The target is isoleucine--tRNA ligase from a Lachnospiraceae bacterium.

Target sequence: MSREDLLIESAQMEGYVSENDNGITVVLDTNLSEELLEEGFVREIISKVQTMRKEAGFEVMDKIEITYEGTEKAETVFAANAGTIGDETLALSVKKTAPAGYVKEWKINGENVTLGVERV

Starting antibody Fv, numbered sequentially along each chain: VH: EVQLLESGGGLVQPGGSLRLSCAASGFTLDFGLMMWVRQAPGKGLEWVSGIDSEGDMTVYADSVKGRFTISRDNSKNTLYLQMNSLRAEDTAVYYCAYFKFSITTGILFEIWGQGTMVTVSS VL: DIQMTQSPSTLSASVGDRVTITCRASQSIRNFLAWYQQKPGKAPKLLIYKASNLQSGVPSRFSGSGSGTEFTLTISSLQPDDFATYYCQQWFSTTTFGQGTKVEIK

All structures and binding outcomes described here were predicted by computation, and none was measured.

Trial 1 made VL F92->W + VL T94->V, and the predicted effect was positive. In CDR-L3, VL W92 kept the backbone hydrogen bond to target K63 and added packing against target K63, L92 and V120. VL 94 only grazed target M61 before and after. The larger ring is the likelier source of the gain, though it was not tested alone. This design became the reference.

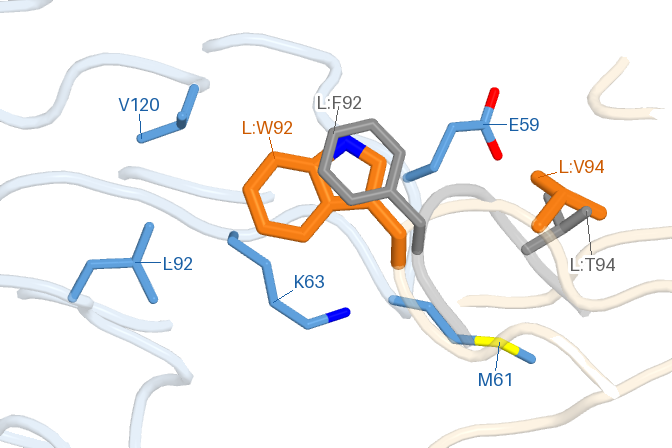
VL F92->W + VL T94->V near target M61, K63, L92 and V120, with old side chains gray, new ones orange and target residues blue. Each close-up shows one of several predicted models, with close polar atoms joined by dashes; the text follows the consensus of the predictions, so the two can differ.

Trial 2, VL R30->K, had a strongly negative predicted effect. The CDR-L1 arginine had only brushed target L92 and V120, and lysine made no steady contact. Such faint contacts do not explain so large a loss.

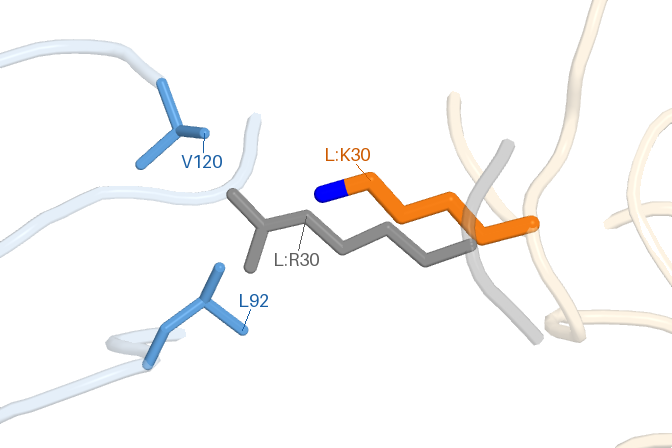
VL R30->K beside target L92 and V120.

Trial 3 combined VH D52->Y + VH D56->S + VH V59->T + VL S93->D, with a strongly negative predicted effect. In the reference, VH D56 of CDR-H2 formed a salt bridge with target K54, VH V59 rested on target V60, and the other two positions made marginal contact. The variant could not be placed reliably on the target, and no single replacement can be blamed.

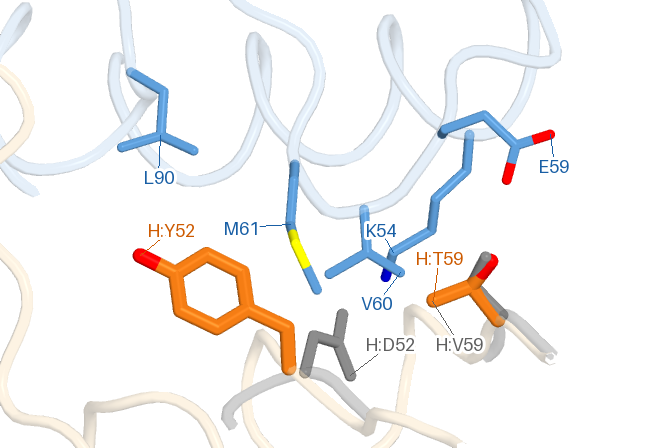
VH D52->Y + VH V59->T, laid onto the reference pose, with target K54, E59, V60 and M61.

For trial 4, VH D56->Y, the predicted effect was negative. Tyrosine reached target S47 and Q50 on the helix, hydrogen bonding to the serine, and had a backbone hydrogen bond to target K54. However, the salt bridge was gone, as were the hydrogen bonds from VH T104 to target D87. The new contacts apparently did not repay those losses.

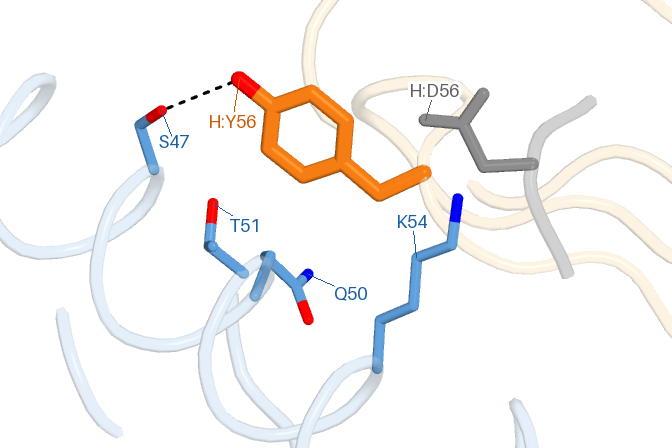
VH D56->Y among target S47, Q50, T51 and K54.

Trial 5 introduced VH D56->L + VH V59->D + VL F32->Y + VL V94->R, and the predicted effect was positive. VH L56 exchanged the salt bridge for packing on target Q50 and a backbone hydrogen bond to target K54. VH D59 hydrogen bonded to the backbone of target V60, despite lying near the like charge of target E59. VL R94 formed a salt bridge with that glutamate, perhaps easing the repulsion, while VL Y32 lay against target K63 as phenylalanine had.

Nearby, VH D52 gained a hydrogen bond to target Q50 and VH M57 reached target F58, although some packing on target M61, K63 and L90 was lost. All four replacements entered the reference, with their individual shares unresolved.

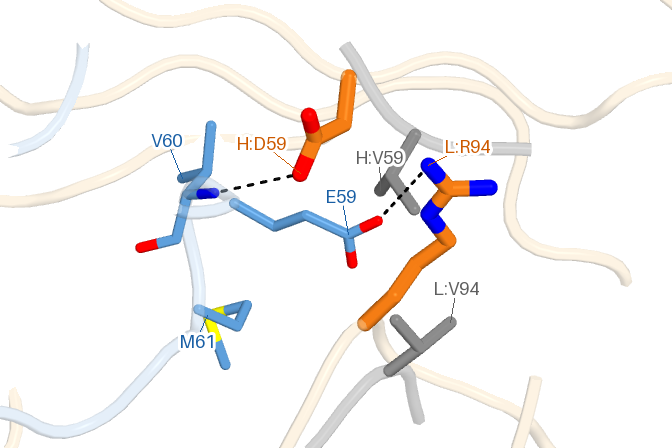
VH V59->D + VL V94->R beside target E59, V60 and M61.

The reversion VH D59->V in trial 6 had a negative predicted effect. Valine still touched target V60, but its side chain cannot hydrogen bond, and VH M57 lost contact with target F58 and E59. This isolated a benefit of aspartate in this background, suggesting that its hold on the target backbone outweighed the nearby like charge.

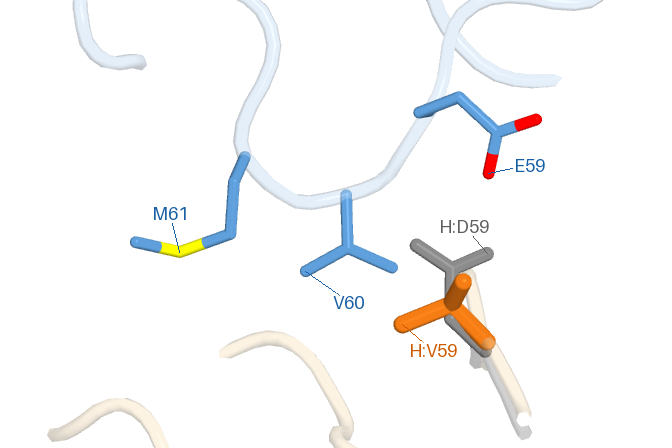
VH D59->V next to target E59, V60 and M61.

In trial 7, VH D59->R, the predicted effect was sharply negative. Arginine made a salt bridge with target E59 and a hydrogen bond to the backbone of target F58. Yet the bond to target V60 disappeared, and VH M57 again left target F58. Complementary charge seemed a poor substitute for the short aspartate's fit against this loop.

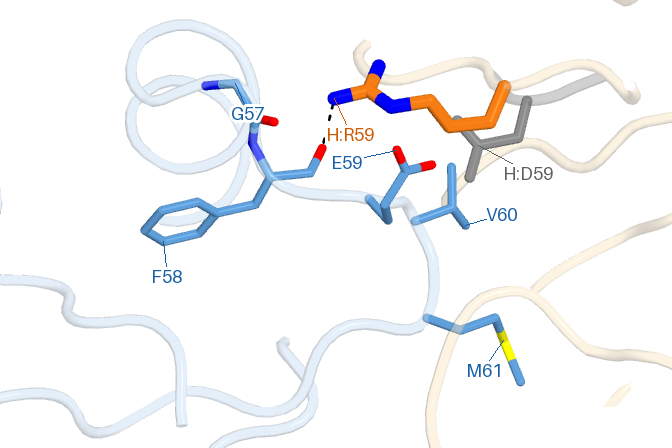
VH D59->R along target F58, E59, V60 and M61.

Trial 8 tried VH D59->Y, for a large negative predicted effect. The ring lay against target E59 and V60 without the bond to the backbone. VH D52 lost its hydrogen bond to target Q50, and VH M57 lost target F58 and E59, so the added bulk probably unsettled neighboring CDR-H2 residues.

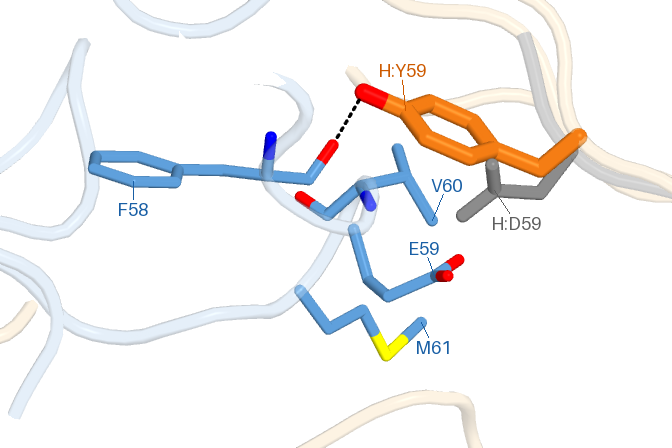
VH D59->Y with target F58, E59, V60 and M61.

With VH F31->K in trial 9, the predicted effect was neutral, and the reference was kept. The CDR-H1 phenylalanine had packed against target R43 and E88, whereas lysine hardly reached either. That packing appeared to contribute little.

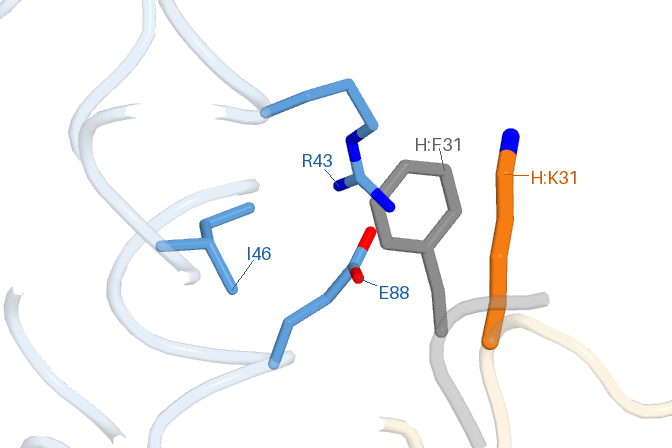
VH F31->K near target R43, I46 and E88.

Trial 10 paired VH M57->Y + VH D59->L, and the predicted effect was strongly negative. Methionine had spanned target R53, K54, F58, E59 and V60. Tyrosine hydrogen bonded to target R53 but no longer packed on it or on target F58. Leucine touched only target E59, giving up the bond to target V60. Since other replacements of VH D59 were costly alone, the tyrosine's share is uncertain.

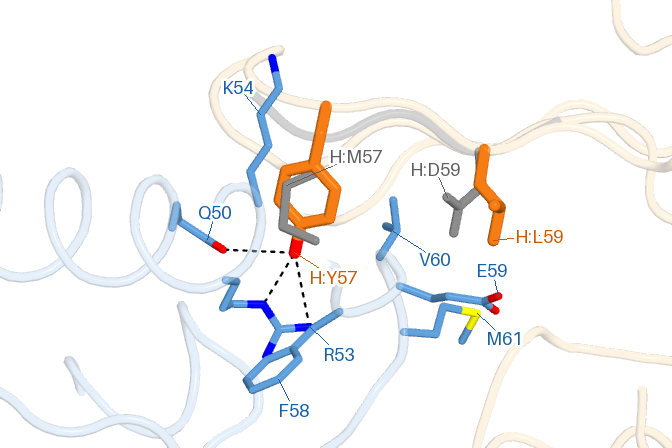
VH M57->Y + VH D59->L with target R53, K54, F58, E59 and V60.

Trial 11 made VH F31->Y + VH L56->Q + VH M57->F + VH T104->R, with a heavily negative predicted effect. VH Y31 added a hydrogen bond to target R43, and VH Q56 traded packing on target Q50 for hydrogen bonds to target S47 and T51. VH F57 retained only target K54 and V60, while VH 104 in CDR-H3 stayed marginal. The bond from VH D52 to target Q50 also vanished. Lost packing may have outweighed the new polar contacts, but the replacements cannot be separated.

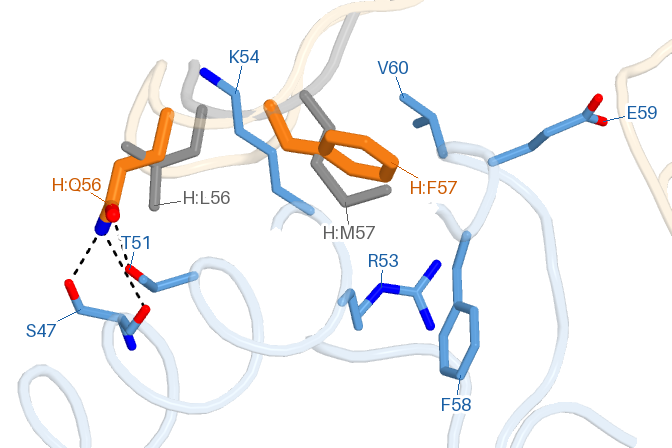
VH L56->Q + VH M57->F with target S47, T51, K54, F58 and V60.

The predicted effect of trial 12, VL W92->Y, was negative. Tyrosine preserved the backbone hydrogen bond to target K63 and added one to the backbone of target V120, but lost the packing against target K63, L92 and V120. Together with trial 1, this suggested that the patch favored tryptophan's broad surface over a smaller ring.

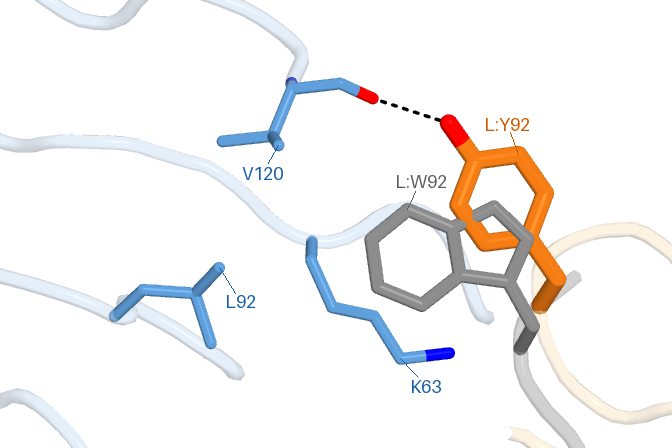
VL W92->Y beside target K63, L92 and V120.

Trial 13, VH D30->E, had essentially no predicted effect and was not carried forward. The CDR-H1 aspartate had only skimmed target R43, and the longer glutamate found no stable partner, consistent with a peripheral position.

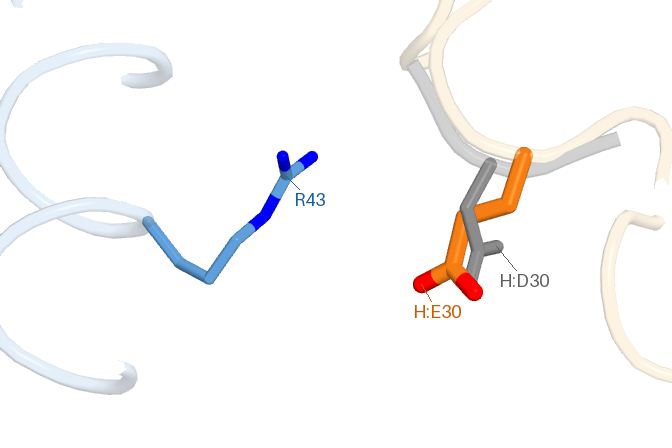
VH D30->E near target R43.

In trial 14, VH D52->H had a strongly negative predicted effect. Histidine still hydrogen bonded to target Q50, but VH M57 lost target F58, and VH D59 lost both its packing on target E59 and its bond to target V60. The ring probably disturbed how the rest of CDR-H2 sat.

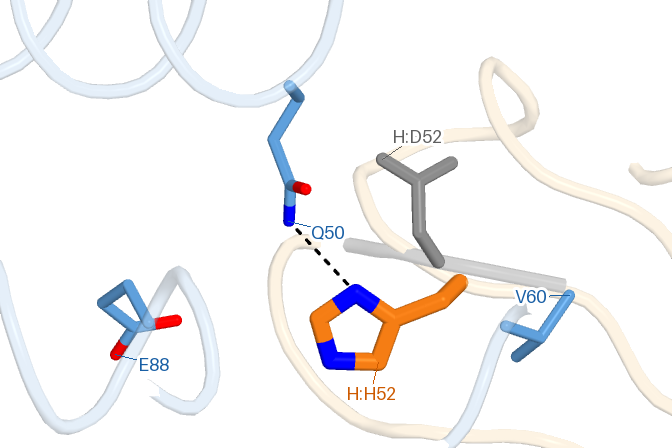
VH D52->H with target Q50, V60 and E88.

Trial 15 made VH L56->I, and the predicted effect was positive. Leucine had packed only on target Q50. Isoleucine lost the backbone hydrogen bond to target K54 but packed against target S47, Q50 and K54, and VH D52 also settled against target Q50. Branching nearer the backbone seemed to suit this helix face. The variant became the reference.

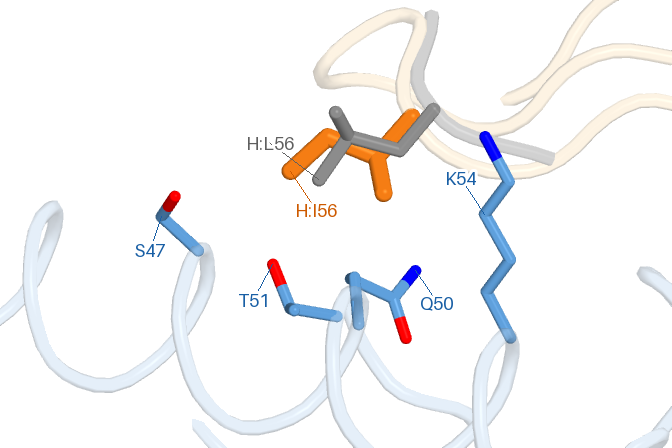
VH L56->I against target S47, Q50, T51 and K54.

For trial 16, VH D52->N + VL Y32->W, the predicted effect was negative. Asparagine kept the hydrogen bond to target Q50 but not the packing, and tryptophan lay on target K63 as tyrosine had. VH K100 gained a salt bridge with target E88, while VL R94 lost its own with target E59. Either replacement could have been responsible.

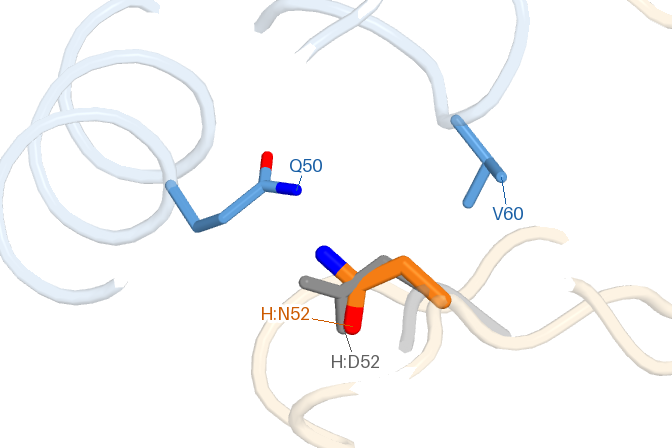
VH D52->N near target Q50 and V60.

Trial 17, VH F31->V, was neutral in predicted effect and was not adopted. Valine packed on target E88 just as phenylalanine did, again suggesting that the ring was dispensable.

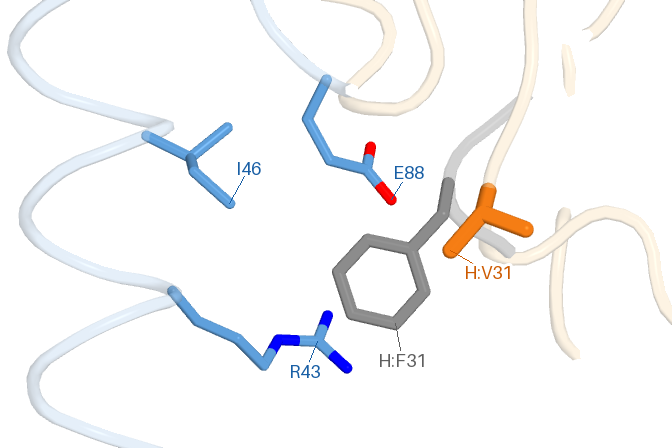
VH F31->V beside target R43, I46 and E88.

The best design was the reference from trial 15, carrying VH D56->I + VH V59->D + VL F32->Y + VL F92->W + VL T94->R relative to the start. Its predicted binding was far better than the starting design's, and its interface was modelled with confidence.

Final sequence: VH: EVQLLESGGGLVQPGGSLRLSCAASGFTLDFGLMMWVRQAPGKGLEWVSGIDSEGIMTDYADSVKGRFTISRDNSKNTLYLQMNSLRAEDTAVYYCAYFKFSITTGILFEIWGQGTMVTVSS VL: DIQMTQSPSTLSASVGDRVTITCRASQSIRNYLAWYQQKPGKAPKLLIYKASNLQSGVPSRFSGSGSGTEFTLTISSLQPDDFATYYCQQWWSRTTFGQGTKVEIK

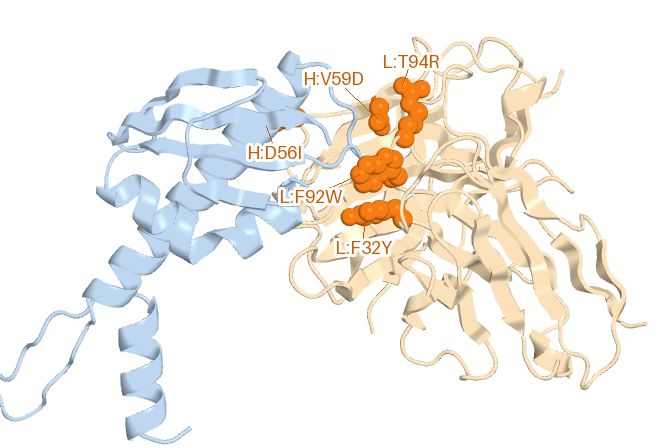
The whole final complex, with the target pale blue, the binder pale orange and side chains that differ from the start as orange spheres.

The predictions favor a closely fitted CDR-H2 across the target's helix and loop from S47 to V60. That means a branched aliphatic isoleucine at VH 56, aspartate at VH 52 facing target Q50, and aspartate at VH 59 bonding to the backbone of target V60. Flexible VH M57 had the widest reach, although it was never replaced alone. In VL, they favor tryptophan at 92 against target K63 and V120, and arginine over lysine at 30, for unclear reasons. VL R94 paired with target E59 and VL Y32 lay on target K63, but neither benefit was isolated.

VH L33 and F99 on target M61, VH S102 and I103 around target D87 and L90 to L92, and VL W91 at target K63 completed the modelled interface and were never varied. VH 30 and 31 tolerated change without gain. The predictions argue against rings at VH 52, 56 and 59, against arginine at VH 59 despite the neighboring glutamate, and against trading broad packing for an extra hydrogen bond.